# Designing an antibody Fv against a putative snRNP Sm-like protein

Our target is a putative snRNP Sm-like protein: MLERGLMGQRPLDILNESLNGPVIVKLKDGRVFRGELQGYDIHMNLVMDKTEEVAEGAVARNIGTVIVRGDNVVYISP

Our starting Fv, with VH and VL each numbered sequentially, is: VH: QVQLVQSGAEVKKPGSSVKVSCKASGGSFSITGVSWVRQAPGQGLEWMGGIFRVFGVINYAQKFQGRVTITADESSAYMELSSLRSEDTAVYYCATAKFTGIGYLSEYWGQGTLVTVSS VL: DIQMTQSPSTLSASVGDRVTITCRASQNIKKYLAWYQQKPGKAPNLLIYKASKLHTGVPSRFSGSGSGTEFTLTISSLQPDDLATYYCQQAYGPPTFGQGTKVEVK

Folding the sequences together gives this model.
């Protein structure tokens, strides 16, 4: 019974599906980053690579490798 | 891609310690994790532990708790195994790793370091 | 610990054959499953992660499938270069490997 209930999807499972793949991250200060997800922890701290800041529908700057703290994230989209 | 170069083969006596190094070339360990895996002659792979410096994470397999120490700086990772026994004779691999909050995914492997423990 | 059991332990097949290797987990590991190839005398190479995602540079004849407790690695058309031992590894908890499947090419 309990083991069947453990098959539910967790937020980390959604992140795992994006590992080595594209993600879009909205930050609390309004910035939007898109890049490749390279790692994460249980607090949703993220390591991203090939990261671009997007502003007004266009690339505002190339960031490259960045660590995004989970407490600054509004949403993460695969 | 990043290449990992490990320290050379070692011959050790029982009861001593070994420290295997793993140097990154074309990359670093500042945001890339490291996984350590060993393989006894003719045997399968056995995970020993890993480190993900950027999140302050170090994990050890239960079997090696108390005997293994894993450290890293930006360019190098180290695995030290103490109180060596003959059954610790194995090839020791480092690998770059992605940390997924739960586990480690070993992506790019070093060439291996043979550690022989004999009297 | 999550135990990983592979079958078969050894198989022998001809060039061009379809080869299937099975990996079973002792508990539900969702899609936290990787496959590694180790050629004789060499370090392992990552082939597949997230159960079915090919790692960079891996030939398309390799594929993976499964979720939960049952996983397969398939080589659609075996090549001489595929002589190796194949290992599954779960990453749902502290990593553990299957015992390996040795593939011999005739």
């Amino acid at each position: 019974m309990l083991e069947r209930g453990l098959m539910g999807q967790r937020p980390l499972d959604i992140l795992n599906e994006s590992l080595n793949g594209p993600v879009i991250v909205k930050l609390k200060d309004g910035r939007v980053f898109r890049g490749e997800l390279q790692g994460y922890d249980i607090h949703m701290n993220l390591v991203m690579d090939k990261t671009e800041e997007v502003a007004e529908g266009a690339v505002a700057r190339n960031i490259g490798t960045v660590i995004v703290r989970g407490d600054n994230v509004v949403y993460i989209s695969p | 891609q990043v290449q990992l170069v490990q320290s050379g083969a070692e011959v050790k006596k029982p009861g001593s310690s070994v420290k295997v190094s793993c140097k990154a070339s074309g990359g670093s360990f500042s945001i890339t994790g490291v996984s350590w895996v060993r393989q006894a002659p003719g045997q399968g792979l056995e995970w020993m532990g890993g480190i993900f410096r950027v999140f302050g994470v170090i994990n050890y397999a239960q079997k090696f708790q108390g005997r293994v120490t894993i450290t890293a700086d930006e360019s190098s990772a180290y695995m030290e195994l103490s109180s060596l026994r003959s059954e610790d004779t194995a090839v020791y691999y480092c690998a770059t790793a992605k940390f997924t909050g739960i586990g480690y995914l070993s992506e790019y492997w070093g060439q291996g370091t043979l550690v022989t423990v004999s009297s | 610990d999550i135990q990983m059991t592979q079958s078969p332990s050894t198989l022998s097949a001809s060039v061009g054959d379809r080869v299937t290797i099975t990996c079973r987990a002792s508990q539900n590991i969702k899609k936290y499953l990787a496959w590694y190839q180790q050629k004789p005398g060499k370090a392992p190479n990552l082939l597949i992660y997230k159960a079915s995602k090919l790692h960079t540079g891996v030939p398309s004849r390799f594929s993976g499938s499964g979720s939960g407790t049952e996983f397969t690695l398939t080589i659609s058309s075996l090549q001489p270069d595929d002589l190796a031992t194949y290992y599954c590894q779960q990453a749902y908890g502290p990593p553990t490997f299957g015992q390996g499947t040795k593939v011999e090419v005739k």

Every structure and every effect on binding here is computed rather than measured.

## VH CDR3 and the neighboring CDR2 loops

We begin with VH F99Y and T100M. Phe99 shares a backbone hydrogen bond with target Tyr40 and rests against Asp41, while Thr100 touches target Leu19 and Tyr40. The calculation favors the pair, so we carry it forward. The packing stays the same, and Met100 even loses threonine's backbone hydrogen bond to Tyr40, so the contacts don't explain the gain.

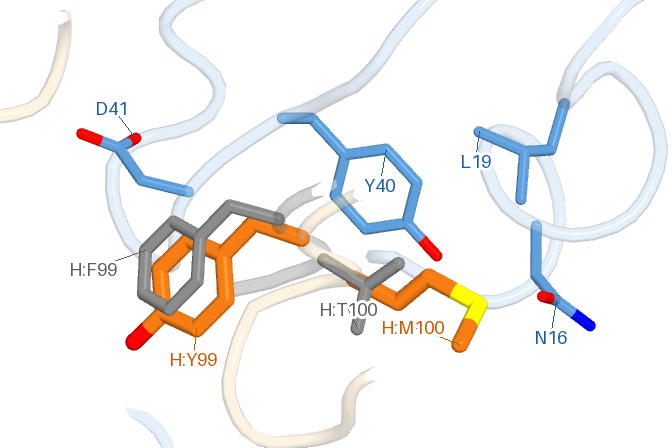
VH T100M and F99Y appear with old side chains gray, new ones orange, and target residues, including Leu19, Tyr40 and Asp41, blue. The close-ups each come from a single predicted structure, whose polar contacts are dashed; the text counts only contacts that most of the models share.

Next come VH F52S and M100T with VL K50H. Phe52 has no stable contact, Met100 touches target Leu19 and Tyr40, and Lys50 meets target Asn16 and hydrogen-bonds to the Glu17 and Leu19 backbone. Computed binding goes up, and we keep all three. His50 hydrogen-bonds to Asn16, Thr100 regains its bond, VL Lys53 reaches Glu17, and VH Leu105 reaches Leu19. The compact histidine may fit this helix better, though its contribution isn't isolated.

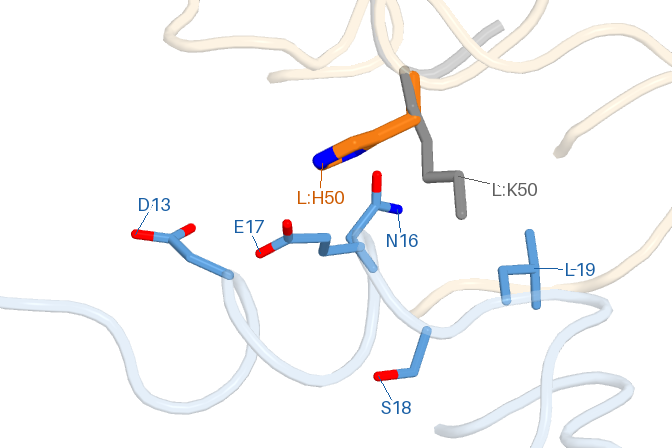
VL K50H faces target Asn16, Glu17 and Leu19.

Now take VH Y99L, T100Y and G101Y, at consecutive residues that each make a backbone hydrogen bond with target Tyr40. This variant is a far poorer predicted binder. Tyr100 adds target Asn16 and Tyr101 reaches target Leu6, Arg10 and Ile42, but the Fv shifts, and VH Leu105 and VL Lys53 lose their packing. The added rings probably demand too much room.

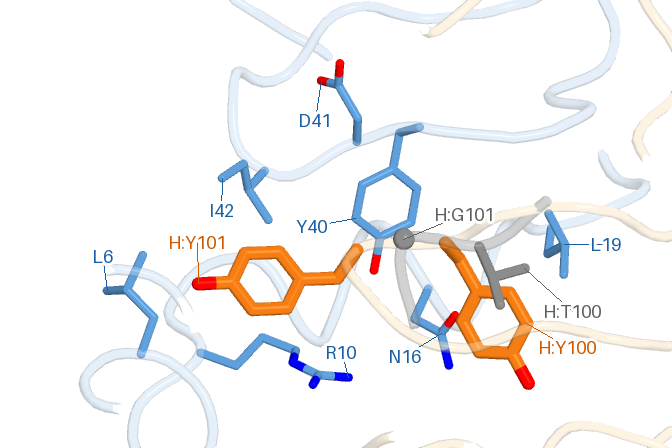
VH G101Y and T100Y are drawn with target Leu6, Arg10, Asn16, Tyr40 and Ile42.

We return to the best design so far and try VH F55W and T100I. Phe55, in CDR2, lies across target strand residues Gly39, Tyr40, Asp41, Asn45 and Val47, and Thr100 touches target Leu19 and Tyr40. The pair is predicted to be strongly deleterious. No reliable binding geometry emerges, so crowding by the larger side chains is only a guess.

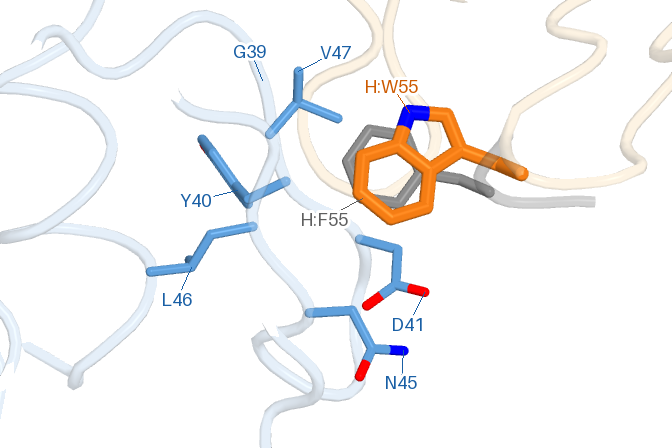
VH F55W is shown with target Tyr40, Asp41, Asn45 and Val47.

What about VH F55Y with L105P? Phe55 covers that same patch, and Leu105 leans on target Leu19. Computed binding drops sharply, and the Fv's placement becomes uncertain. The hydroxyl may be costly to bury, or proline may distort CDR3.

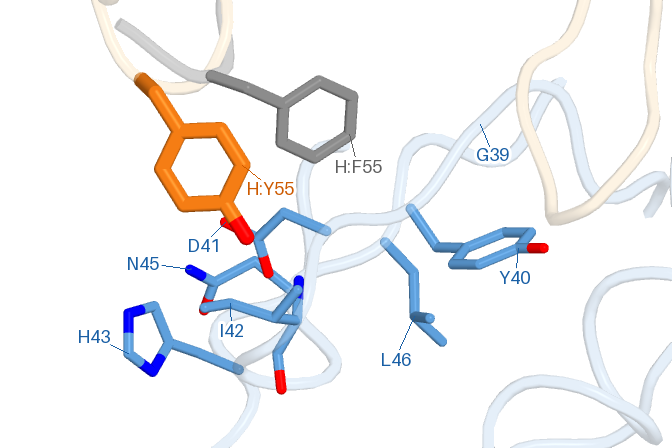
VH F55Y is overlaid on the earlier pose, near target Tyr40, Asp41 and Asn45.

## Around target Arg10, Asp13 and Asn20

Consider VH I102E and VL Y92T, at CDR3 positions that currently make no consistent target contact. These substitutions are expected to enhance affinity, and both join the best design so far. Glu102 forms a salt bridge with target Arg10, while Thr92 stays unengaged. Pairing opposite charges is the likely benefit, although removing the tyrosine could also matter.

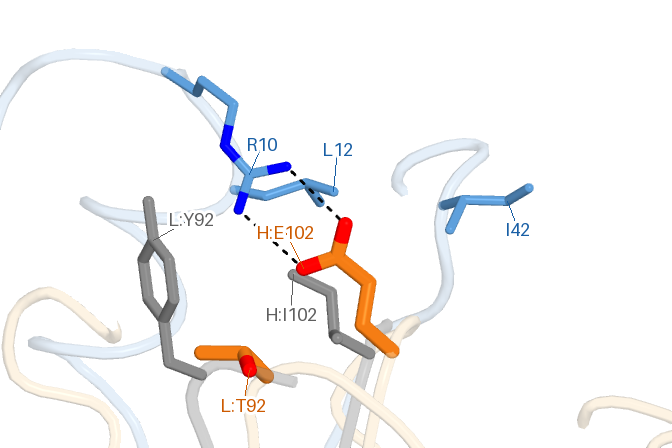
VH I102E and VL Y92T appear with target Arg10, Leu12 and Ile42.

From there we make VH F55L and E102Y, replacing the ring on the target's strands and the partner of target Arg10. The calculation strongly disfavors this. Leu55 retains only target Tyr40 and Val47, and Tyr102 merely grazes target Leu12. Reduced packing and the missing salt bridge plausibly both contribute.

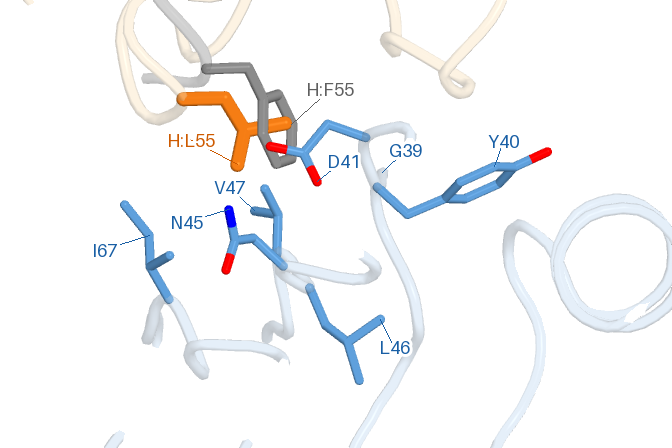
VH F55L is drawn with target Gly39, Tyr40, Asp41, Asn45 and Val47.

Over in VL, we try Y49K and H55N. Framework residue Tyr49 hydrogen-bonds to the target's Leu19 backbone and lies against Asn20, which VL His55 just brushes. Predicted affinity falls steeply. There is no dependable pose to inspect, but a flexible, charged lysine may be a poor stand-in for the ring.

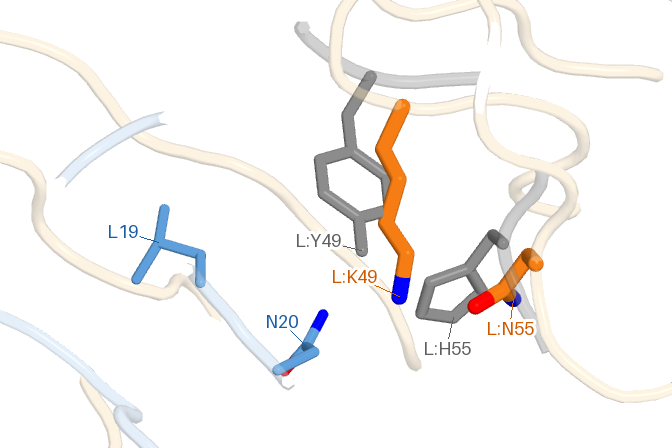
VL Y49K and H55N appear with target Leu19 and Asn20.

Now we pair VH E102Y with VL Y32H. Glu102 bridges to target Arg10, while Tyr32, in CDR1, hydrogen-bonds to target Arg10 and Asp13 and touches Asn16. We get a much poorer predicted binder. Tyr102 settles against target Leu12, and His32 keeps the Asp13 bond and Asn16 contact. Neither holds Arg10, which may explain the decline.

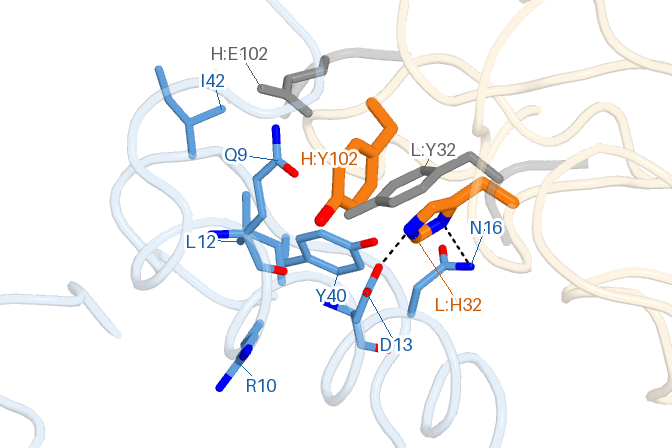
VL Y32H and VH E102Y are shown with target Arg10, Leu12, Asp13 and Asn16.

Suppose VL Y32H comes instead with VH I31P, altering that same tyrosine and a CDR1 contact with target Ile67. Computed binding goes down substantially. Pro31 touches target Val47 and Thr65 instead, and the shorter His32 again misses Arg10. Either change could be responsible.

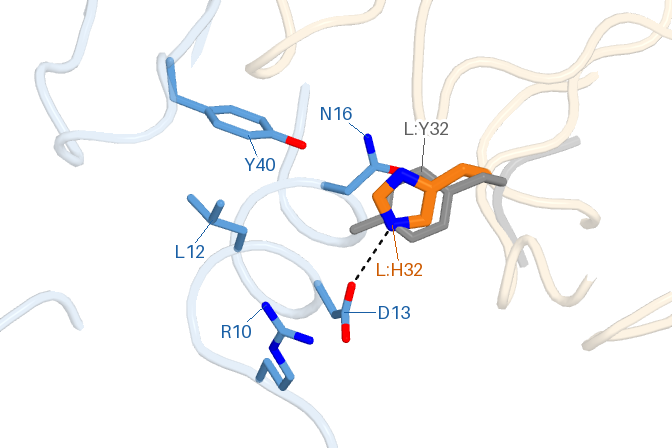
VL Y32H sits by target Arg10, Asp13 and Asn16.

## The target's Tyr40 strand and nearby helix

Our next variant combines VH G101A with VL N28K and Y49F. Gly101 pairs backbones with target Tyr40, Asn28 has no regular partner, and Tyr49 bonds to the target's Leu19 backbone. The combination is expected to reduce affinity greatly. Ala101 keeps its bond and adds packing against target Tyr40, Asp41 and Ile42, Lys28 stays free, and Phe49 packs without hydrogen bonding. The extra methyl may crowd the strand, or the missing hydroxyl may matter more.

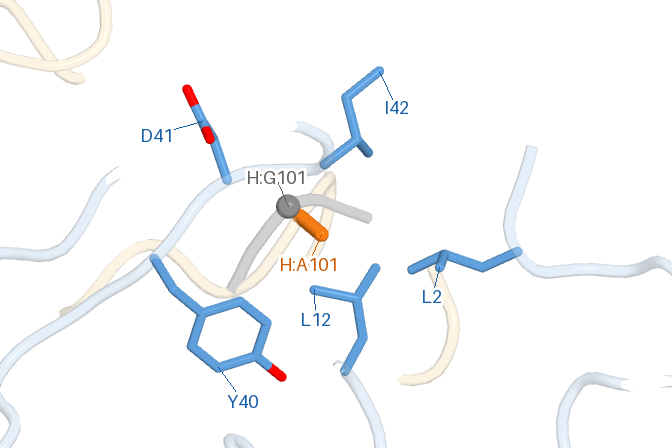
VH G101A lies beside target Tyr40, Asp41 and Ile42.

Then we try VH F55L with VL H50P. Phe55 spans the strand patch, and His50 bonds to target Asn16 and touches Glu17. The calculation heavily disfavors the pair. Leu55 loses target Gly39 and Asp41, and Pro50 keeps only packing against Asn16. New hydrogen bonds from VL Tyr32 and Tyr49 apparently cannot compensate.

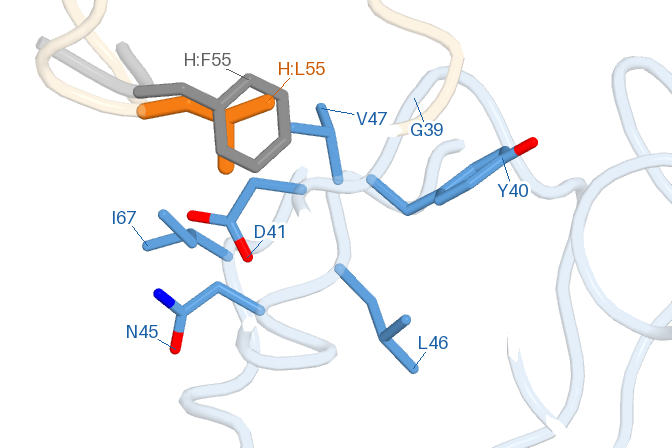
VH F55L appears with target Tyr40, Asn45 and Val47.

Take VH Y99K and VL K53H. Tyr99 pairs with the target's Tyr40 backbone and rests on Asp41, while Lys53 lies along target Glu17 and bonds to its backbone. The predicted effect is severely deleterious. The complex cannot be placed with confidence, though perhaps it needs the ring's packing or the lysine's reach.

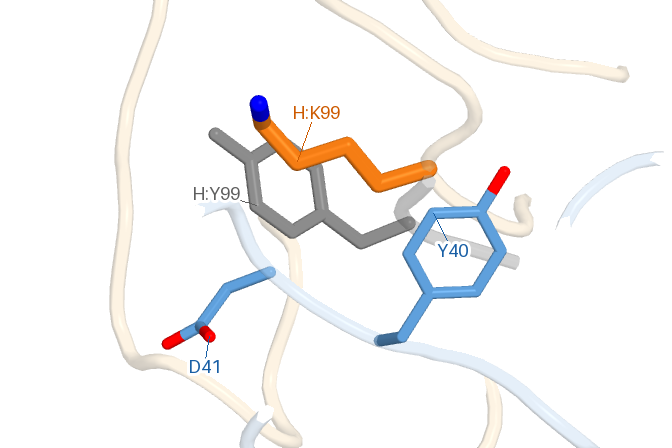
VH Y99K is superimposed on the earlier pose, with target Tyr40 and Asp41.

Now come VH T100I and VL K30S. Thr100 touches target Leu19 and Tyr40, and Lys30 forms a salt bridge with target Asp13, close to the like-charged Arg10. This is a far poorer predicted binder. Ile100 keeps both contacts, but Ser30 hardly reaches Asp13, and VH Glu102 loses its bridge to Arg10. The lost charge pairs probably outweigh any relief from repulsion.

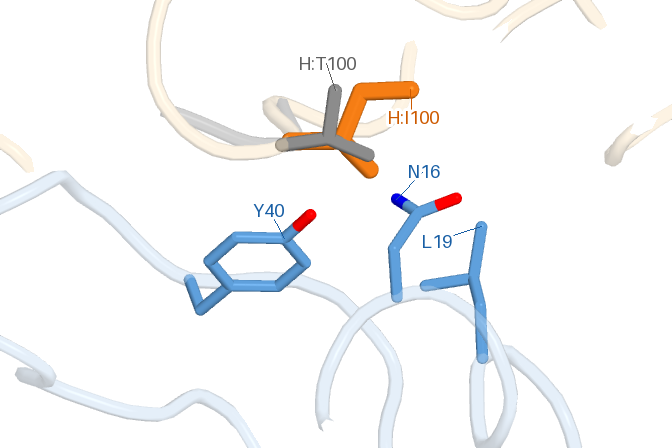
VH T100I is drawn with target Asn16, Leu19 and Tyr40.

What happens with VH Y99L and VL Y32H? Tyr99 runs along target Tyr40 and Asp41, and Tyr32 engages target Arg10, Asp13 and Asn16. Computed binding goes down. Leu99 preserves the backbone pairing, but neither His32 nor VH Glu102 holds Arg10, which again suggests that this polar network matters.

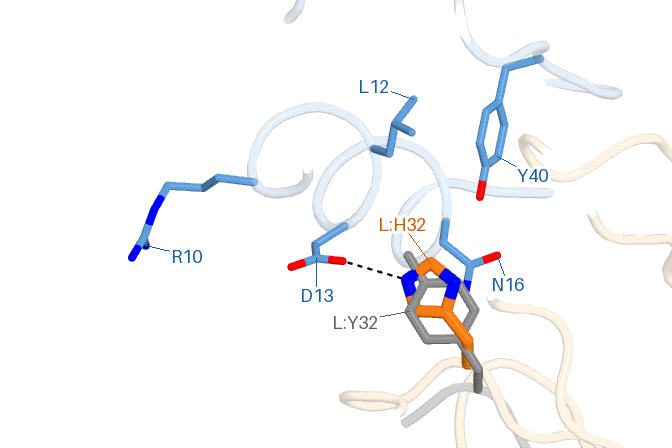
VL Y32H is shown near target Arg10, Asp13 and Asn16.

## Target Glu17 through Asn20

We turn to VH L105F with VL H50F and K53R. Leu105 touches target Leu19, His50 bonds to target Asn16, and Lys53 bonds to the target's Glu17 backbone. These substitutions are expected to reduce affinity sharply. Phe105 has no stable contact, Phe50 moves to target Gly21, Pro22 and Glu36, and the Arg10 salt bridge disappears. Although Arg53 adds a bond to the Leu19 backbone, the larger residues seem to displace the interface.

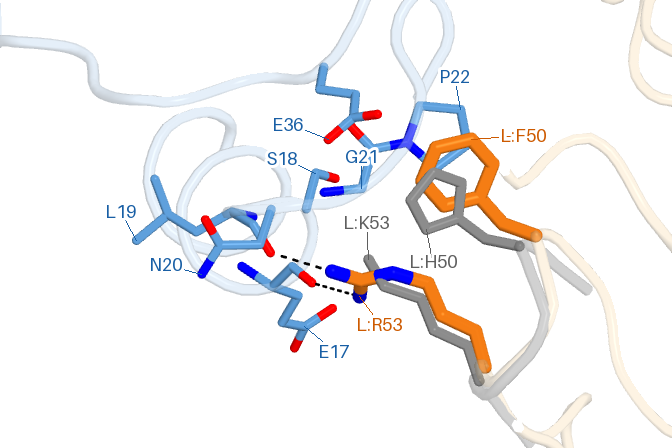
VL K53R and H50F appear with target Glu17, Leu19, Gly21, Pro22 and Glu36, with the old binder laid onto the new pose.

Consider VH Y99R and E107L with VL Y49M. Tyr99 follows the target's Tyr40 strand, Glu107 hydrogen-bonds to target Asn20, and Tyr49 contacts target Leu19 and Asn20. The variant is strongly disfavored by the calculation. No trustworthy pose results, possibly because leucine and methionine cannot replace the hydrogen bonds around Asn20.

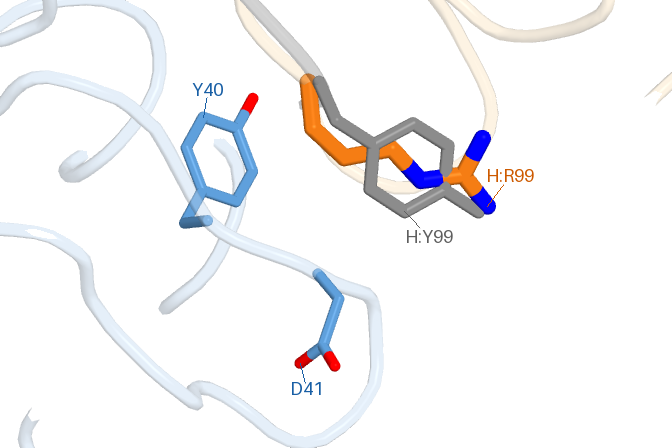
VH Y99R is drawn with target Tyr40 and Asp41.

## The whole interface

The overall best design carries VH F52S, F99Y and I102E with VL K50H and Y92T, and it is a far better predicted binder than the start.

Its sequence is: VH: QVQLVQSGAEVKKPGSSVKVSCKASGGSFSITGVSWVRQAPGQGLEWMGGISRVFGVINYAQKFQGRVTITADESSAYMELSSLRSEDTAVYYCATAKYTGEGYLSEYWGQGTLVTVSS VL: DIQMTQSPSTLSASVGDRVTITCRASQNIKKYLAWYQQKPGKAPNLLIYHASKLHTGVPSRFSGSGSGTEFTLTISSLQPDDLATYYCQQATGPPTFGQGTKVEVK

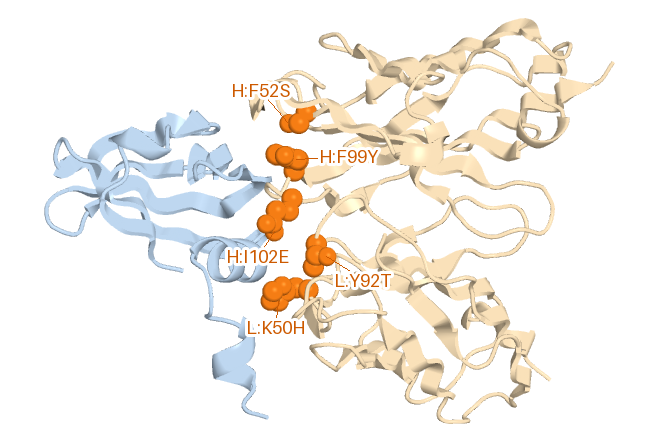
The final complex shows the target in pale blue and the binder in pale orange, with side chains that differ from the start as orange spheres.

So what does this target want? Along its Tyr40 strand, the predictions favor backbone pairing through VH Tyr99 and Gly101, with a small threonine between them. They favor a flat, nonpolar phenylalanine at VH 55 over the strands, and leucine at VH 105 against target Leu19.

Around the helix, they favor complementary charges and hydrogen bonds: VH Glu102 for target Arg10, VL Lys30 for target Asp13, and VL Tyr32 reaching both. VL His50 and Lys53 supply polar partners for target Asn16 and Glu17, while VL Tyr49 and VH Lys98 and Glu107 surround target Asn20.

The predictions argue against crowding VH 100 and 101, resizing VH Phe55, placing proline at contact positions, and removing those polar partners. Because the substitutions always come in groups, each single-position preference remains an inference.